Design review of a nanobody against a TorD family chaperone

The target was a cytoplasmic chaperone TorD family protein from Alteromonadales.

Target sequence: MKQINNQDMYVAALRVLHNQFYHSPTSARLKELEQSGLLDTWPTLGSARVLNQAIIEISHSLQRDELKEVEMDYYRLFVGPGPVLAYPWGSVYTERENLVCGESTWAFQKFCRAHGVDLQPEQTGPTDHFGLMLAILAALLEQGNDQGINELLQQHLMPWAPRMLELVCQHAATDHYRGFAKLTAQLLDCLVNERALLISQKVLYF

Starting nanobody, numbered sequentially rather than by an antibody scheme: QVQLVESGGGLVQAGGSLRLSCAASGSLRSFDTTGWYRQAPGKQRELVAAIINDLFINYADSVKGRFTLSRDNAKNTVYLQMNSLKPEDTAVYYCNVKGTQSYWGQGTQVTVSS

Structure prediction before any mutation:
């Protein structure tokens, strides 16, 4: 399978997914999604049935849900206040007692330094954020850093990402986040399969 | 729509330094990615360094430790400081920004003599 031919599609998709998980929604970004045709040109790798249903879900939400509804769902799922339903930090899943900034967070920071990823001081919060990892994956793909791509997927992201995305699908109040969780799961699974990666098995505590 | 103008290229001996500048006609903050690519004769264009979402800078392995990317938002200018230059760094260097659309500068030649 030719990884280079799909690289631009993966990079473009990952930039969209980064924004969905890392930033709360805005009117401008929701309108851009609706009007840009990005969903019509989404990569078709993986299950066509799952992809088509996810795209239909997101499109319906863009037409029917108000910004406030999508924004409230973002906060319920990822931010709080109150119990967070799908914590976006890897250490919550991989560390005992659901610690934020645990040993897995430190390992991820080492990984970033080893692969030329220079985290900026303006980046706040735990570095093992799902959305941040998607942006880093896109950058490694564009660079063609196969070792970095494989290590990120095998060691730092995929051991917990499927569980987080499952929680999004279970708990989302809008088809917006349910649909994007499905698109993200399909994209990540395709990358793993194309690269024939064996994912590190970790005990999950969340 | 934005226009990008590179400057600072030229001829330099191996081990020397150059500083590239890219002036943008509009706000750099409106883009998700700002950076530099290069293309040597007969080779594909490759990433050199990029600021991504104001969260991190990604450096190509071949330049990390030698090149430093920086940005001055007040001047809408991005810089590439290139130290310890090698003949392998010889290429046309292009400024690039990416957001909803991608924009490229005209390129500036960097030649490193042995």

Every structure and every effect on binding described here came from computation, not from measurement.

Round 1 combined p.Thr34Val in the binder's CDR1 with p.Ser102Glu in CDR3. Neither original residue had a consistent contact with the target. The variant ranked far worse than the start and could not be placed reliably on the target. Direct contacts did not explain the loss.

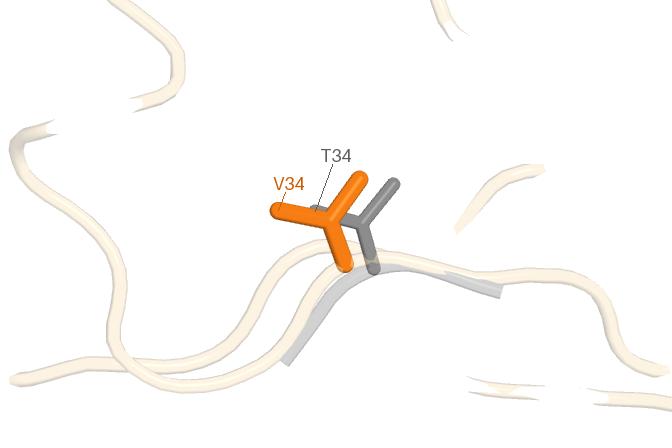
The p.Thr34Val site, with the old side chain gray and the new one orange; target residues, blue in close-ups, were too distant to draw. Dashes in these pictures mark polar contacts in a single prediction; the text follows the consensus of the predictions, so the two can differ.

Round 2 tried p.Phe56Tyr and p.Tyr59His in CDR2. Binder Phe56 lay against a hydrophobic patch of target Val117, Leu119, Leu132, Ala135, Ile136 and Ala139. Binder Tyr59 touched target Asp118 and used its backbone to hydrogen-bond with target Gly116 and Gln143. The modelled interaction got weaker, with no dependable pose. A hydroxyl may have suited the nonpolar patch poorly, although the two mutations were not separated here.

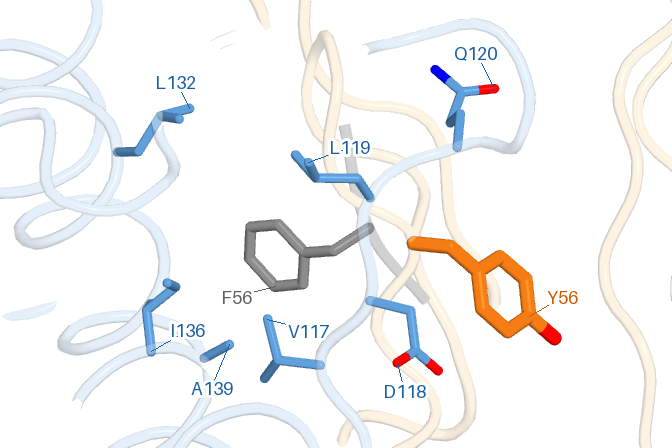
The p.Phe56Tyr mutation among target Val117, Leu119, Leu132 and Ile136.

Round 3 introduced p.Asn53Gln and p.Ile57Ser. Binder Asn53 had hydrogen-bonded to target His18, while binder Ile57 paired its backbone with target Asp118 and rested against target Gln120. The mutations were predicted to be tolerated, ranking about level with the start, and were not kept. Gln53 bonded to target His18, Asn19 and His23, and Ser57 preserved the backbone pairing and bonded to target Gln120. Binder Leu55 lost contact with target Gln123. The added hydrogen bonds may only have repaid the cost of displacing water and losing packing.

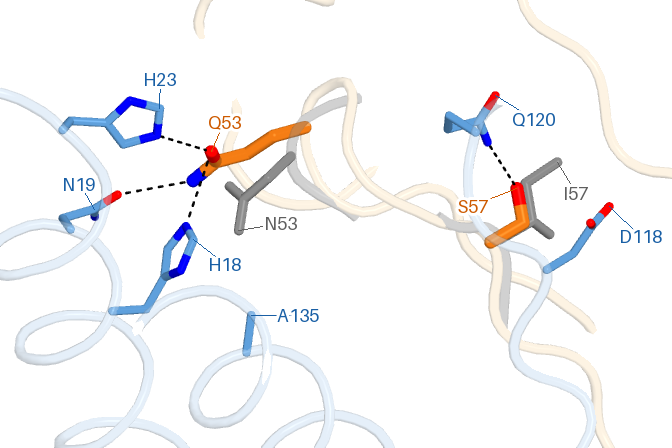
The p.Asn53Gln and p.Ile57Ser mutations with target His18, Asn19, His23, Asp118 and Gln120.

Round 4 replaced the same residues, next to target His18, Asp118 and Gln120, through p.Asn53Thr and p.Ile57Lys. This pair was predicted to destabilize the complex severely. No trustworthy pose emerged, so it was unclear whether the branched threonine, the charged lysine or both were responsible.

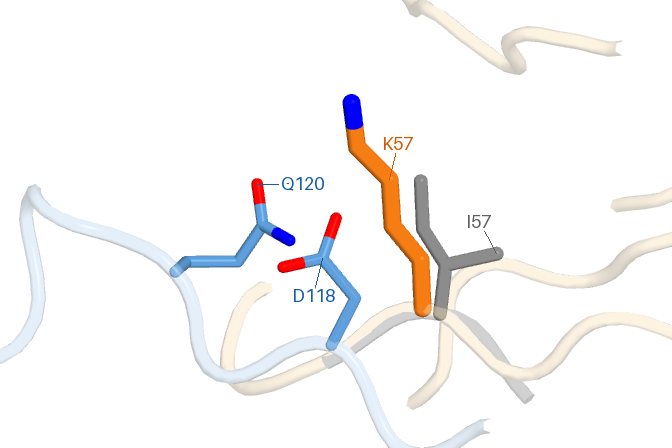
The p.Ile57Lys mutation beside target Asp118 and Gln120.

In round 5, p.Phe56Met alone replaced the ring on the target's hydrophobic patch. It greatly underperformed in silico, and its placement was uncertain. Methionine is nonpolar but flexible, which suggested that the patch needed the shape of a flat, rigid ring as well as hydrophobicity.

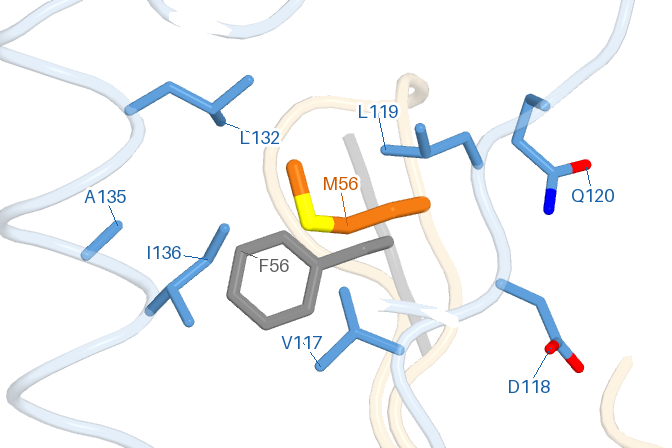
The p.Phe56Met mutation among target Val117, Leu119, Leu132, Ala135 and Ile136.

Round 6 tested p.Asn58Leu. The binder's asparagine had touched target Ala139 and hydrogen-bonded to its backbone. The modelled interaction got much stronger, and this variant became the working design. Leu58 gave up the hydrogen bond and packed against target Ala139 and Gln143. It probably extended the nonpolar contact around binder Phe56 while sparing the cost of partly burying an amide.

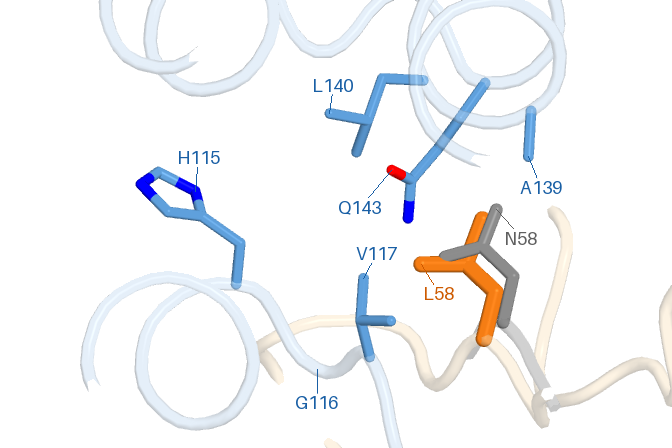
The p.Asn58Leu mutation near target Val117, Ala139, Leu140 and Gln143.

Round 7 added p.Leu55Phe and p.Phe56Leu to that design. Binder Leu55 had contacted target Tyr22 and Leu132 and paired its backbone with target Gln120, while binder Phe56 covered the hydrophobic patch. The swap was predicted to be highly damaging and yielded no reliable pose. Composition was unchanged, so the position of the ring apparently mattered.

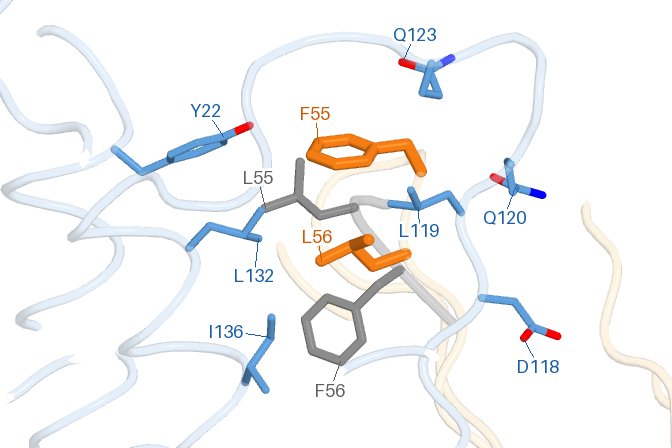
The p.Leu55Phe and p.Phe56Leu mutations with target Tyr22, Leu119, Leu132 and Ile136.

Round 8 altered the same two packing residues with p.Leu55Ile and p.Phe56Ile. The result ranked far worse than the working design, and its contacts could not be assigned. Isoleucine branches next to the backbone and lacks a ring, so it may have fitted poorly at either site.

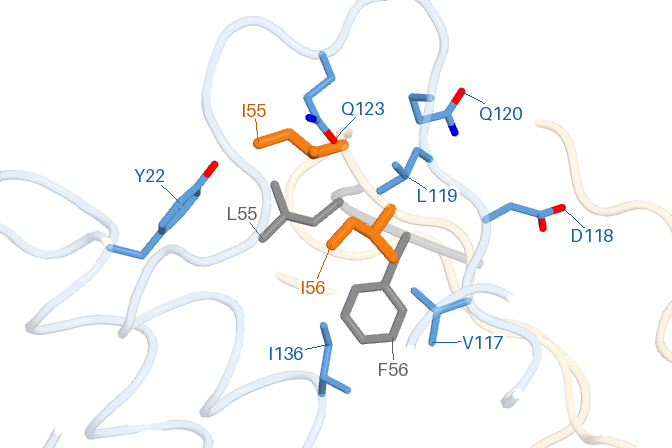
The p.Leu55Ile and p.Phe56Ile mutations with target Tyr22, Val117, Leu119 and Ile136.

Round 9 paired p.Asp54Thr with p.Tyr59Pro. Binder Asp54 only grazed target Gln120, whereas binder Tyr59 shared a backbone hydrogen bond with target Gly116 and leaned on target Asp118. The modelled interaction got much weaker, leaving no credible pose. Proline lacks a backbone amide hydrogen and could have disrupted that pairing, though its effect was not isolated.

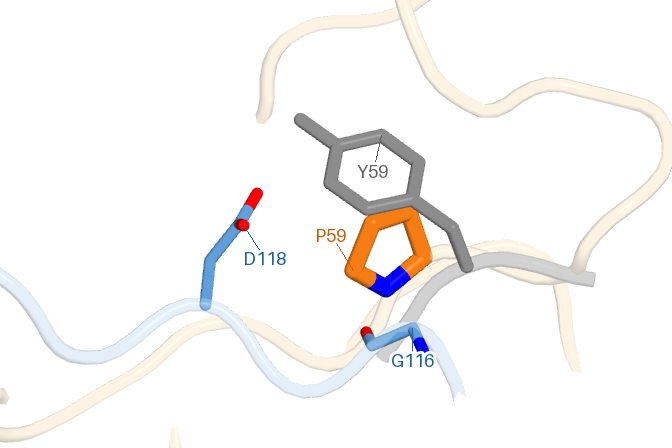
The p.Tyr59Pro mutation beside target Gly116 and Asp118.

Round 10 combined p.Phe31Tyr, at a CDR1 position without lasting target contact, and p.Leu58Asn, which removed the leucine lying against target Ala139 and Gln143. The variant underperformed in silico by a wide margin. Tyr31 still made no stable contact, Asn58 recovered its bond to target Ala139, and binder Tyr59 regained its bond to target Gln143. This mirrored round 6, suggesting that leucine's packing was worth more than those hydrogen bonds.

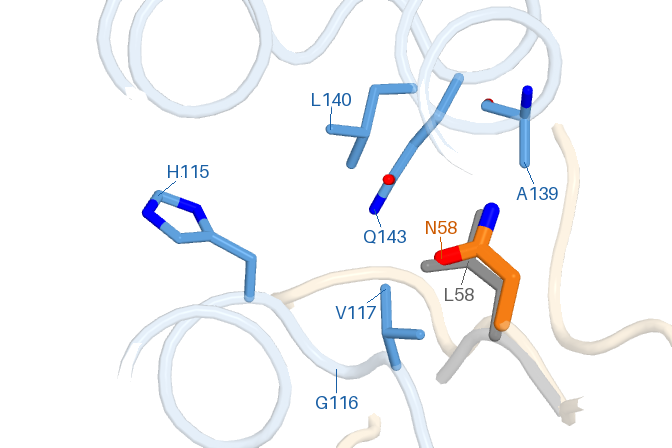
The p.Leu58Asn mutation near target Val117, Ala139, Leu140 and Gln143.

Round 11 made p.Leu55Tyr, where leucine touched target Tyr22 and Leu132, and p.Ile57Leu, where isoleucine met target Asp118 and Gln120. Together they were predicted to destabilize the complex. Both positions kept their backbone bonds, but the binder shifted, with Tyr55 against target Gln123, Gly125, Thr127 and Leu132. Binder Asp32 gained contacts with target His18, Asn19 and His23. However, binder Phe56 lost target Ala135 and Ala139, and binder Leu58 also lost the latter. The larger tyrosine may have levered these residues away from the helix.

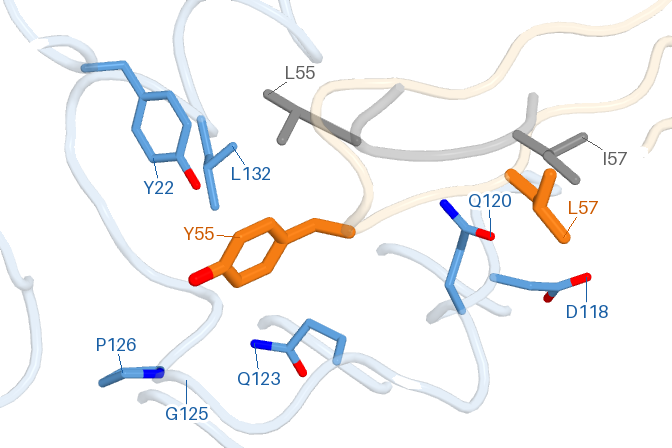
The p.Leu55Tyr and p.Ile57Leu mutations with target Tyr22, Asp118, Gln120, Gln123 and Leu132.

Round 12 changed the ring on the hydrophobic patch through p.Phe56Lys. It ranked far worse, with no convincing placement. The likely cause was the cost of burying a charge among nonpolar side chains, on top of losing the ring.

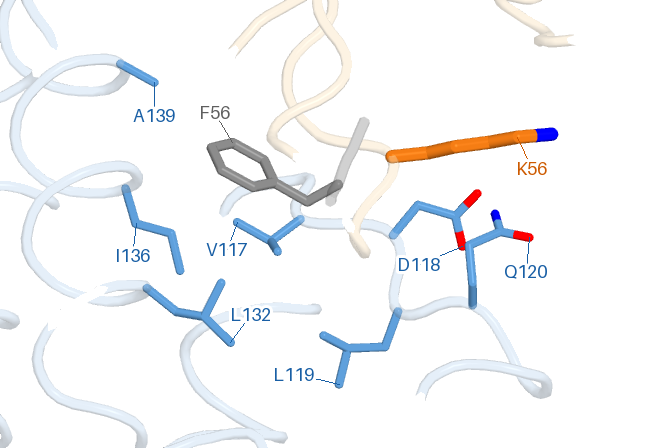
The p.Phe56Lys mutation among target Val117, Leu119, Leu132 and Ile136.

Round 13 joined p.Phe56Leu, on the same patch, with p.Tyr59Asp, where tyrosine had met target Gly116 and Asp118. The modelled interaction got weaker. In a shifted pose, Leu56 reached target Val117, Leu119, Leu132 and Ile136 but neither alanine of the patch. Asp59 kept the backbone bond but sat near the like charge of target Asp118. Binder Asp32 gained the same contacts as in round 11, while binder Leu55 left target Tyr22 and binder Leu58 left target Ala139 and Gln143. Reduced packing and charge repulsion could both have contributed.

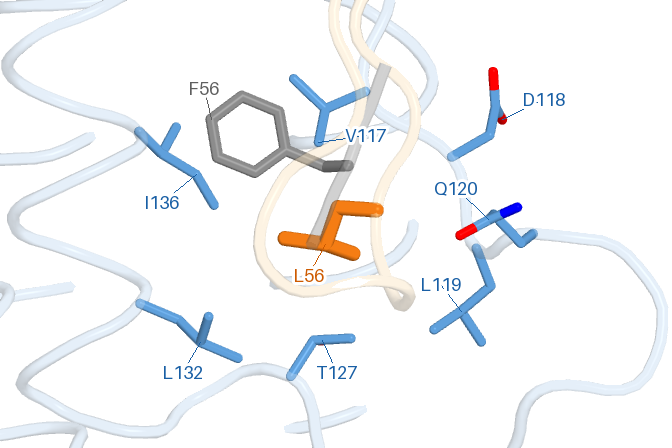
The p.Phe56Leu mutation with target Val117, Leu119, Thr127, Leu132 and Ile136.

Round 14 examined p.Phe56Leu by itself on the hydrophobic patch. It was predicted to be severely damaging, and the pose was unresolved. Leucine probably covered too little of the patch. The contacts did not explain why the loss had been smaller alongside p.Tyr59Asp.

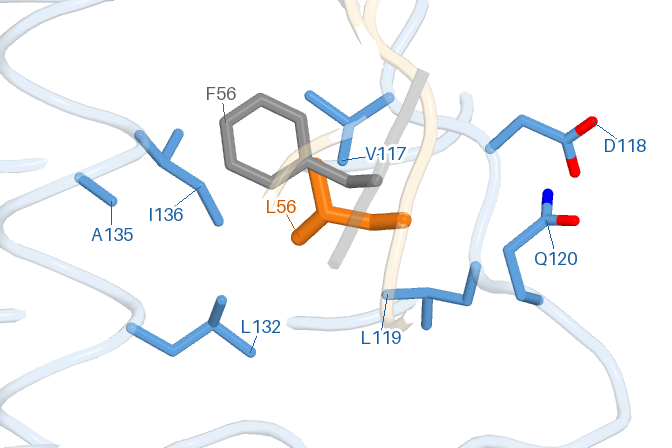
The p.Phe56Leu mutation with target Val117, Leu119, Leu132, Ala135 and Ile136.

Round 15 isolated p.Phe56Tyr, adding only a hydroxyl to the ring on that patch. The variant ranked far worse and had no dependable pose. A ring alone was apparently insufficient, perhaps because the site offered the hydroxyl neither room nor a partner.

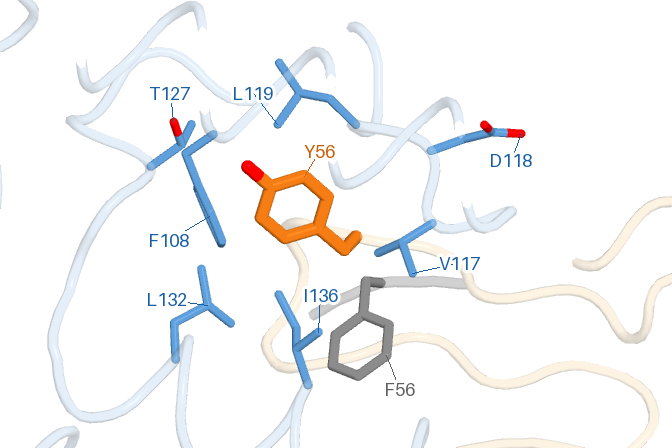
The p.Phe56Tyr mutation among target Phe108, Val117, Leu119, Leu132 and Ile136.

Round 16 introduced p.Asn53Trp and p.Tyr59Asn. In the working design, Asn53 only brushed target His18 and Ala135, and Tyr59 bonded to target Gly116 and touched target Asp118. The pair was predicted to stabilize the complex and was carried forward. Trp53 spread across target Leu14, Arg15, His18, Ala135 and Ala138. Asn59 kept the backbone pairing with target Gly116 and added a side-chain hydrogen bond to that backbone. Binder Asp32 formed a salt bridge with target Arg15, while binder Leu55 gained target His18 but lost its backbone bond to target Gln120. The broad indole plausibly filled an underused helical surface, but neither mutation could be credited alone.

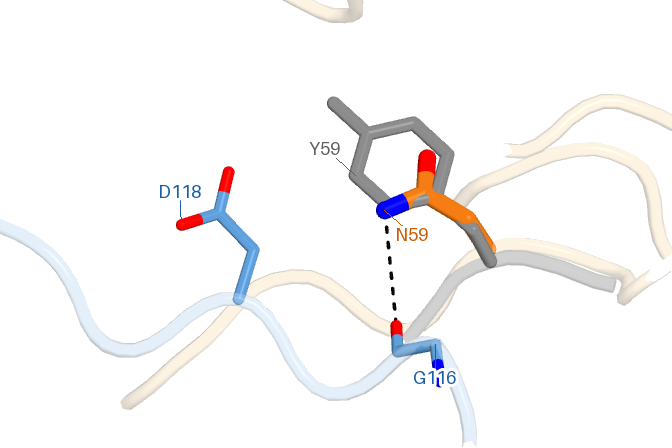
The p.Tyr59Asn mutation beside target Gly116 and Asp118.

The best design overall carried p.Asn53Trp, p.Asn58Leu and p.Tyr59Asn. It far outperformed the start in silico, and its interface was predicted with confidence.

Final sequence: QVQLVESGGGLVQAGGSLRLSCAASGSLRSFDTTGWYRQAPGKQRELVAAIIWDLFILNADSVKGRFTLSRDNAKNTVYLQMNSLKPEDTAVYYCNVKGTQSYWGQGTQVTVSS

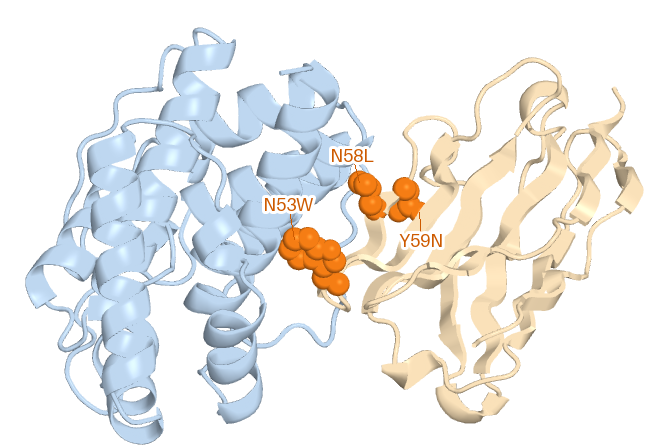
The whole final complex, with the target pale blue, the binder pale orange and the side chains that differ from the start as orange spheres.

The predictions favored an interface carried by CDR2 and centered on binder Phe56, where methionine, leucine, tyrosine and lysine each ranked far worse as single mutations. Around it, they favored leucine over asparagine at binder position 58 and retention of Leu55, although that residue was only changed in pairs. A broad tryptophan at 53 and a hydrogen-bonding asparagine at 59 were predicted to be advantageous together. Binder positions 57 and 59 paired their backbones with target Asp118 and Gly116, and binder Asp32 and Lys98 formed salt bridges with target Arg15 and Glu142, respectively.

The predictions argued against replacing binder Phe56 or drawing it and Leu58 away from target Ala139. Less certainly, because the evidence came from paired mutations, they disfavored aromatic residues at binder position 55, lysine at 57, and proline or aspartate at 59. Overall, they favored closely fitted nonpolar packing over extra hydrogen bonds alone.